A cysteine in a loop, with exposed leucines nearby, marked this site on the probable chemoreceptor glutamine deamidase CheD from Burkholderiales. The binder was a helical miniprotein of 82 residues. Every structure and binding effect described here was predicted by computer, not measured.

Target: MKDVTVQPGEVFIATAPQRARTLLGSCVAVTLWHPLRRIGAMSHFLLPRRATPRGAELDGRYGDEALDWMVRELSRRGVVPRECEAKLFGGGSMFPRHAGPMSADIGRNNGEAARLLLAERGIAIVSEDLFGVGHRQIVFDLSDGSVWSRRAPVSKGAR

Starting binder: SEELEKKLEEQAKSPEKMSEDELIEFKVMASNRILMLAVWEKNEERKNRLLKALEKVFGKEVAESVKKGVDEFAKVLGGEGF

Predicted complex (target, then binder):
């Protein structure tokens, strides 16, 4: 069984069993999992919100829109989003020495935005793997709602 | 997507037209797209085009740093991926 890749700006919805994966630097992935309905959603956003006015369609590259998209799709399927468990990943520092504080600010801004966006929607965050230096790969397993996080070869294993 | 890549390359032709917020968006979007192209899509030509766009906007040091970090991560995952 092959993992489904979630690209930046995509919102993935699936029932068990399935696995979804993505790659993160300063970006944040949000997973939502409903353990009784065995349905989950995953997004990968790049920035908290657009710098320019929002277009007619939701754009999942922006955290506020990605969350709106996830909630809409879960609600359309009869899932009450506040009953889901949220997990957050990413928000890493990609440019610590070469881009200065601006790089660290981007990852932190995304992670803090994700916390606020979920709180505003009443969705409980049950775990976080946010911030720090470098890239990570995550895999969301819809068989049980677990998310595995892996950093570069000498980083702490996540899991 | 290729549509995002074309937009980024077009923006890079006139960096002075981007606001500070737009420059931040460009940096994040380009860097993440480069990461995906290097690690999973393994498309060197499109990766290099975006690296040149990043260089036009932020200079050689930023572009080389992104390339190095992305290429190192891609080697690690590729060496362990199978």
């Amino acid at each position: 069984m092959k993992d489904v890749t979630v690209q930046p700006g995509e919102v993935f919805i699936a029932t068990a069993p399935q696995r979804a994966r993505t790659l993160l630097g300063s970006c944040v992935a949000v997973t939502l999992w409903h353990p009784l309905r065995r349905i989950g959603a995953m997004s990968h956003f790049l920035l908290p919100r657009r710098a320019t006015p929002r277009g007619a369609e939701l754009d999942g590259r922006y955290g506020d829109e990605a969350l709106d998209w996830m909630v809409r799709e879960l609600s359309r399927r009869g899932v009450v989003p506040r009953e889901c468990e949220a997990k957050l990943f990413g928000g890493g520092s990609m440019f610590p020495r070469h881009a200065g504080p601006m790089s660290a600010d981007i990852g932190r801004n995304n992670g803090e935005a994700a916390r606020l966006l979920l709180a505003e929607r009443g969705i409980a965050i049950v775990s976080e793997d946010l911030f720090g230096v470098g890239h990570r790969q995550i895999v969301f397993d819809l068989s049980d709602g677990s998310v595995w996080s892996r950093r570069a070869p000498v980083s702490k294993g996540a899991r | 997507s290729e549509e995002l890549e074309k937009k980024l390359e077009e923006q890079a032709k006139s960096p002075e037209k981007m606001s500070e917020d737009e420059l931040i968006e460009f940096k994040v979007m380009a860097s993440n797209r480069i990461l995906m192209l290097a690690v999973w899509e393994k498309n060197e030509e499109r990766k290099n085009r975006l690296l040149k766009a990043l260089e036009k906007v932020f200079g050689k040091e930023v572009a080389e740093s992104v390339k190095k970090g992305v290429d190192e991560f891609a080697k690690v995952l590729g060496g362990e991926g199978f």

The binder's helix 2 lay across that cysteine, Cys27, and the target's Leu23, Leu46 and Leu47. Its helix 4 reached target Phe95, His135 and Ala152.

## Mutant 1: W40N

Computed binding went down with W40N, and the starting design remained the current lead. The tryptophan on helix 2 had covered the target's strand residues Thr5, Arg21, Thr22, Leu23 and Gln137. Asparagine held on to none of them, and the binder shifted. A small amide probably could not replace so broad a ring.

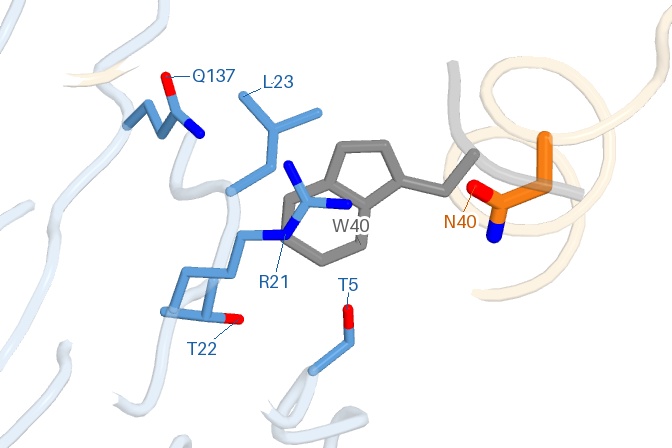
W40N, with the old side chain in gray, the new in orange, and target Thr5, Arg21, Thr22, Leu23 and Gln137 in blue. Each close-up shows one of several predicted models, with close polar atoms joined by dashes; a bond that most other predictions lack is treated as absent in the text.

## Mutant 2: M29D/V39M

The helix 2 pair M29D/V39M left computed binding about level and was not kept. Aspartate 29 still touched target Leu46 but exchanged Tyr62 for a salt bridge with Arg61, while the new methionine met target Leu23 as valine had. Either both mutations mattered little or their effects cancelled.

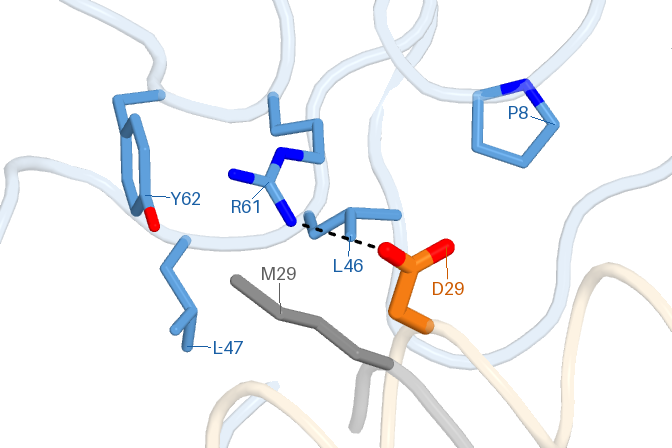
M29D among target Pro8, Leu46, Leu47, Arg61 and Tyr62.

## Mutant 3: D21E

With D21E, computed binding went up, making this mutant the current lead. The aspartate, early in helix 2, had only grazed target Ala51. Glutamate lay against Arg50 and Ala51 in that loop and hydrogen-bonded to the Ala51 backbone, so the extra methylene seemed to supply the necessary reach. Nearby, binder Glu25 gained a salt bridge to target Arg61.

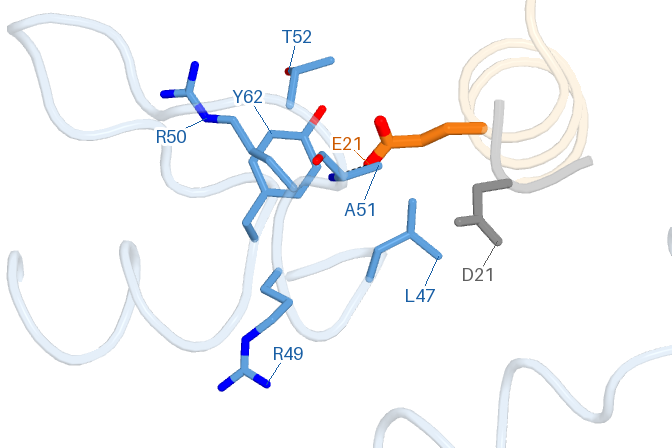
D21E beside target Leu47, Arg50, Ala51 and Tyr62.

## Mutant 4: K27L

K27L made no real difference to computed binding, so the lysine stayed. It already rested on target Phe95 from helix 2, presumably through its aliphatic stem. Leucine kept that contact and added target Met102 without evident benefit.

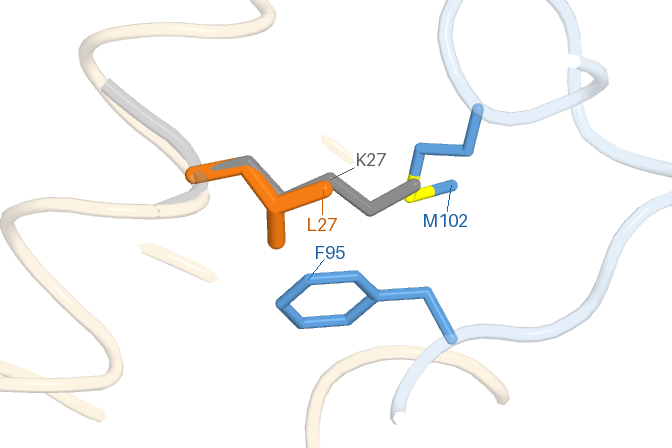
K27L with target Phe95 and Met102.

## Mutant 5: V28I

V28I sent computed binding up and joined the current lead. In the middle of helix 2, valine had touched target Leu46 and Ile106, whereas isoleucine in this model touched only Leu46. The contacts therefore did not explain the gain, although a larger side chain may have filled this hydrophobic spot better.

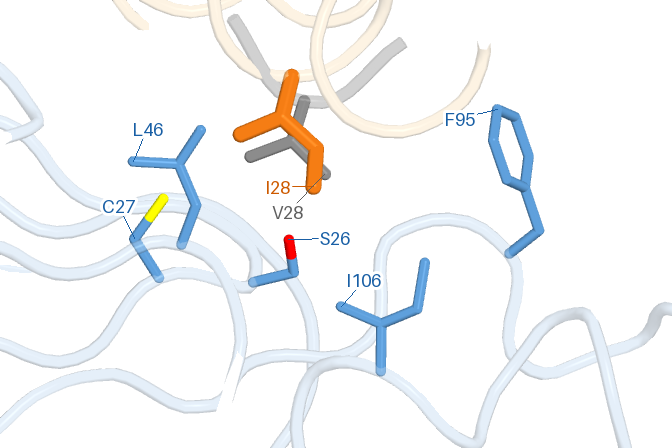
V28I amid target Ser26, Cys27, Leu46, Phe95 and Ile106.

## Mutant 6: I28A

Computed binding fell with I28A, and isoleucine was retained. Alanine still touched target Leu46, but a methyl group buries much less surface. Together with the valine result, this suggested that the position needed nonpolar bulk.

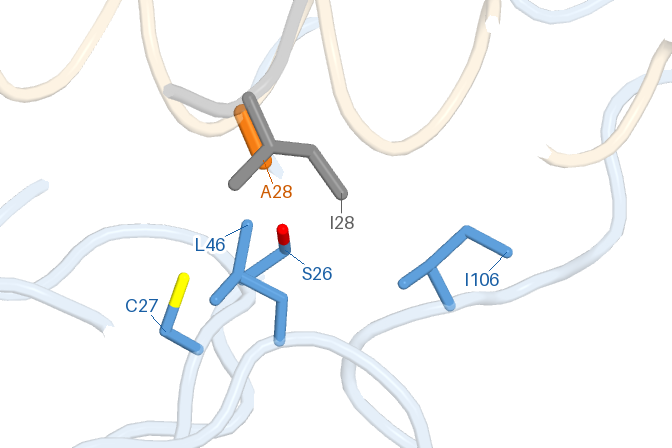
I28A near target Ser26, Cys27, Leu46 and Ile106.

## Mutant 7: E25L/F73S

E25L/F73S raised computed binding, and both mutations passed into the current lead. On helix 2, Glu25 had formed a salt bridge to target Arg61 and a hydrogen bond to target Tyr62. Leucine instead settled against target Leu46 and Leu47, a natural hydrophobic match, while binder Glu21 took over the bond to the tyrosine.

On helix 4, the phenylalanine had spread over target His135, Arg136, Gln137, Arg151 and Ala152. Serine kept only His135, but hydrogen-bonded to it. Neither mutation was tested alone, so the credit could not be divided.

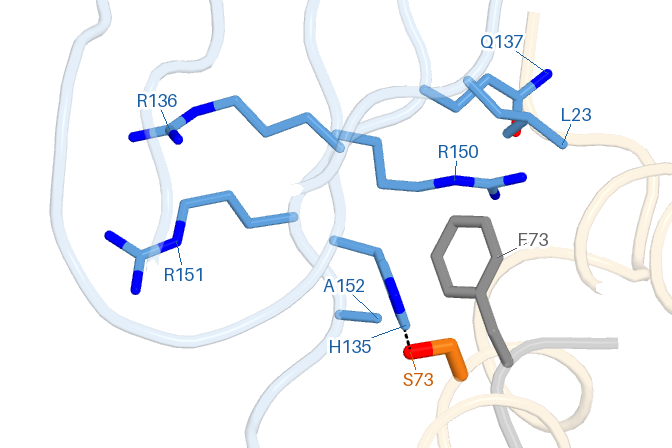
F73S facing target His135, Arg136, Gln137, Arg151 and Ala152.

## Mutant 8: I24K/E61Q

Computed binding held roughly steady with I24K/E61Q, which was set aside. On helix 2, lysine gave up the isoleucine's contact with target Leu47 and merely brushed Met102. On helix 4, glutamine lost the glutamate's faint contact with target His98. Neither of the old contacts appeared essential.

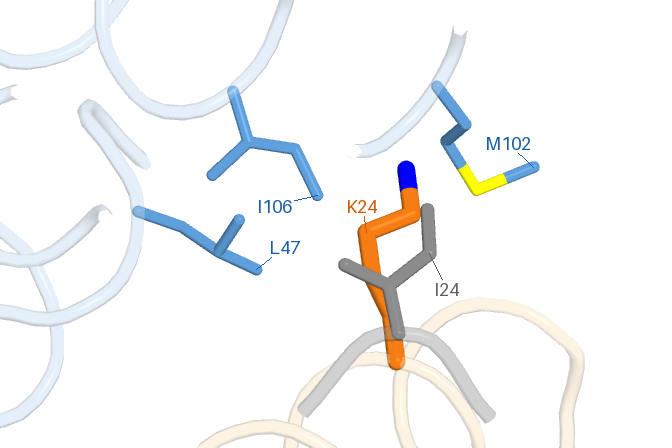
I24K with target Leu47, Met102 and Ile106.

## Mutant 9: V76L

After V76L, computed binding was much the same, and the current lead stood. Valine on helix 4 had touched target Ala152, and leucine extended to Pro153 as well. That added reach, where the target's strand gave way to a loop, apparently counted for little.

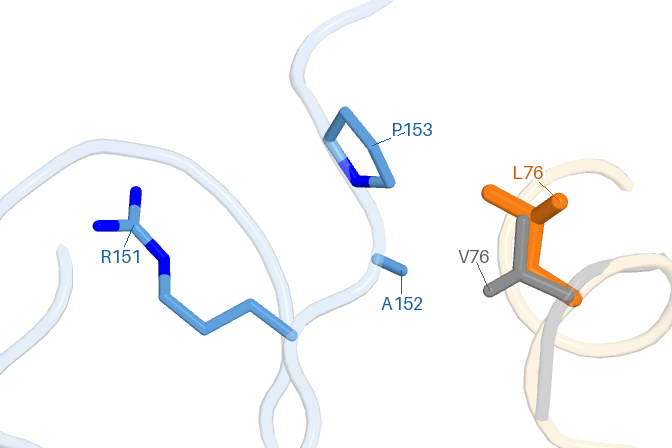
V76L alongside target Arg151, Ala152 and Pro153.

## Mutant 10: F82Q

F82Q scarcely moved computed binding and was not adopted. The binder's terminal phenylalanine had lain across target Gln137, Val139, Trp148, Ser149 and Arg150, while glutamine found no lasting partner. The contacts did not explain this tolerance; perhaps the tail was only loosely held.

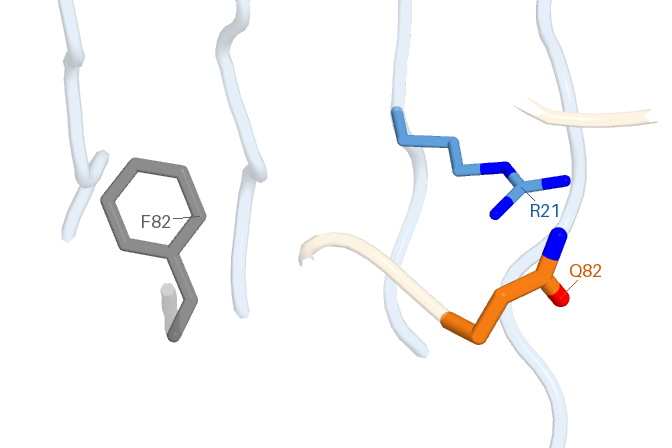
F82Q, with the old binder superposed on the new pose and target Arg21 drawn.

## Mutant 11: I28M

I28M left computed binding essentially unchanged, so Ile28 stayed. Isoleucine touched target Leu46 and Ile106 in the current lead, and methionine kept both while reaching Ser26 and Cys27. Once the side chain was as large as isoleucine, further length seemed to add nothing.

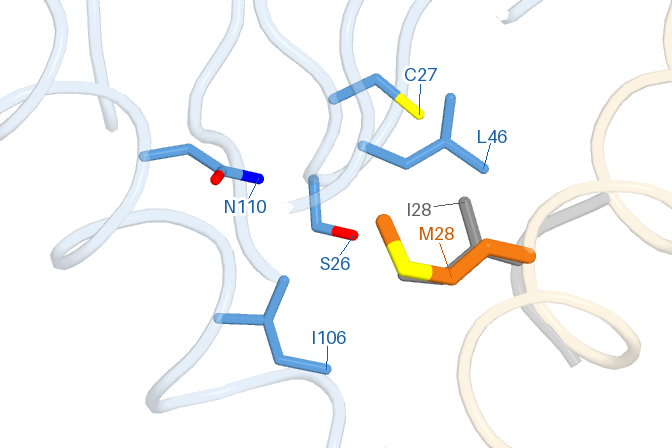
I28M among target Ser26, Cys27, Leu46, Ile106 and Asn110.

## Mutant 12: F58M/E72L

There was no clear change in computed binding with F58M/E72L, and neither mutation was carried forward. On helix 3, methionine lost the phenylalanine's contact with target Met102. On helix 4, leucine met target Val154 where glutamate had met Ser155. Both positions faced target loops, which may have been forgiving partners.

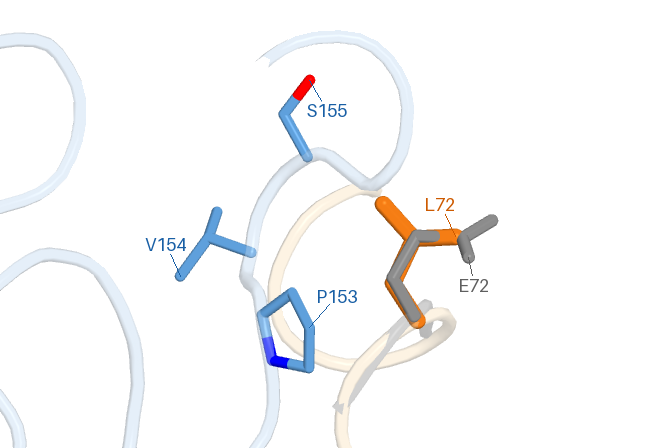
E72L next to target Pro153, Val154 and Ser155.

## Mutant 13: E21L/L35R

E21L/L35R brought computed binding down and was dropped. Leucine could not make the glutamate's hydrogen bonds to target Tyr62 and the Ala51 backbone, and only skimmed Leu47 and Tyr62. Further along helix 2, arginine kept the old leucine's contacts with target Leu23 and His135 and hydrogen-bonded to His135 and the Arg159 backbone, but binder Ser73 lost its hold on that histidine. Either mutation could have been responsible.

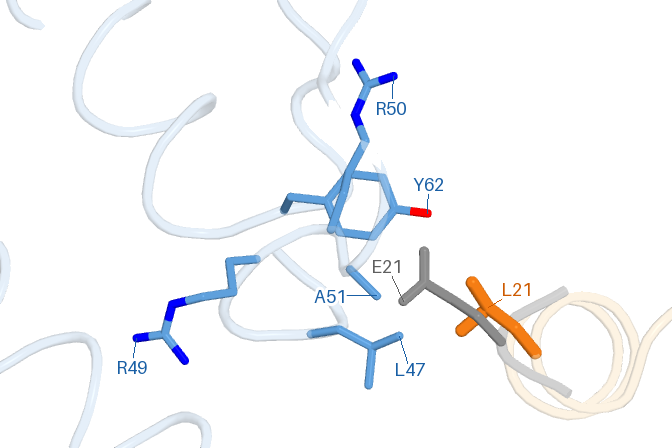
E21L beside target Leu47, Arg49, Arg50, Ala51 and Tyr62.

## Mutant 14: L35R/F58V

With L35R/F58V, computed binding went down, leaving the current lead in place. The arginine again hydrogen-bonded to target His135, while binder Ser73 no longer packed against it and binder Arg33 lost its bond to target Gln7. Valine, unlike phenylalanine, missed target Met102.

Because losing that methionine contact had been tolerated in F58M/E72L, suspicion fell on the arginine, whose charge may have sat poorly beside target Leu23. L35R was never tested alone, however.

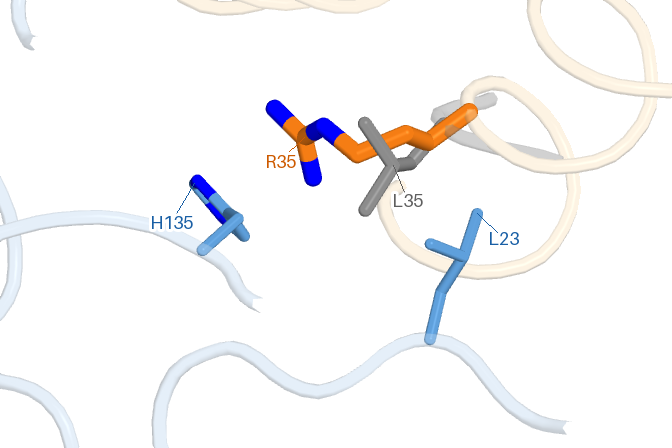
L35R with target Leu23 and His135.

## Mutant 15: M36S

Computed binding stayed about where it was with M36S, which was not taken up. The methionine on helix 2 had touched target Thr5, Gln7 and Leu23. Serine hardly reached Leu23, and binder Arg33 lost its bond to target Gln7, so these contacts seemed dispensable.

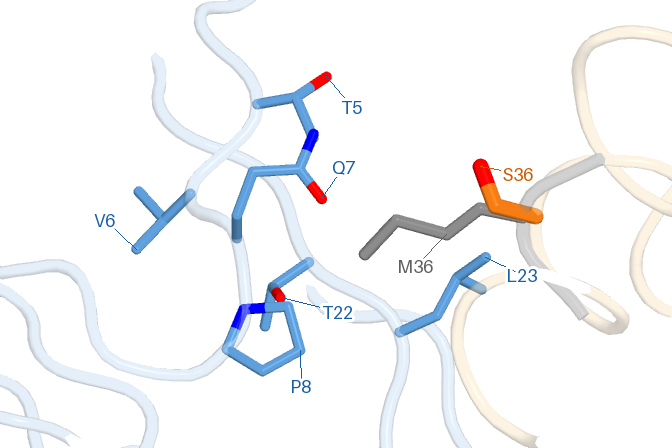
M36S near target Thr5, Gln7, Pro8 and Leu23.

## What CheD wanted from a binder

The best design was mutant 7, which carried D21E/E25L/V28I/F73S. Its computed binding was far above that of the start, and its interface was predicted with confidence.

Final binder: SEELEKKLEEQAKSPEKMSEEELILFKIMASNRILMLAVWEKNEERKNRLLKALEKVFGKEVAESVKKGVDESAKVLGGEGF

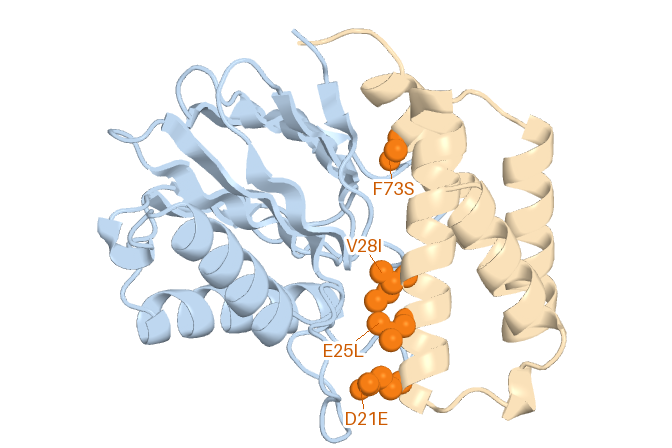
The final complex, with the target in pale blue, the binder in pale orange and the side chains that differ from the start as orange spheres.

The predictions favored a largely hydrophobic helix 2 with an anchor near each end. At one end, Trp40 spread its ring over the target strands around Leu23. At the other, Glu21 reached hydrogen bonds with target Ala51 and Tyr62. Between them, position 28 did best with isoleucine or methionine against target Leu46. Binder Leu25 and Ser73 were favored as a pair, the first against target Leu46 and Leu47 and the second bonded to target His135, and position 35 was probably best left as leucine.

The predictions argued against a small polar residue at binder position 40, a short side chain at 28, aspartate at 21 and, less certainly, leucine at 21 or arginine at 35. Extra contacts from positions 27 and 76 brought no predicted gain, and those from 36 and 82 could be lost at little predicted cost.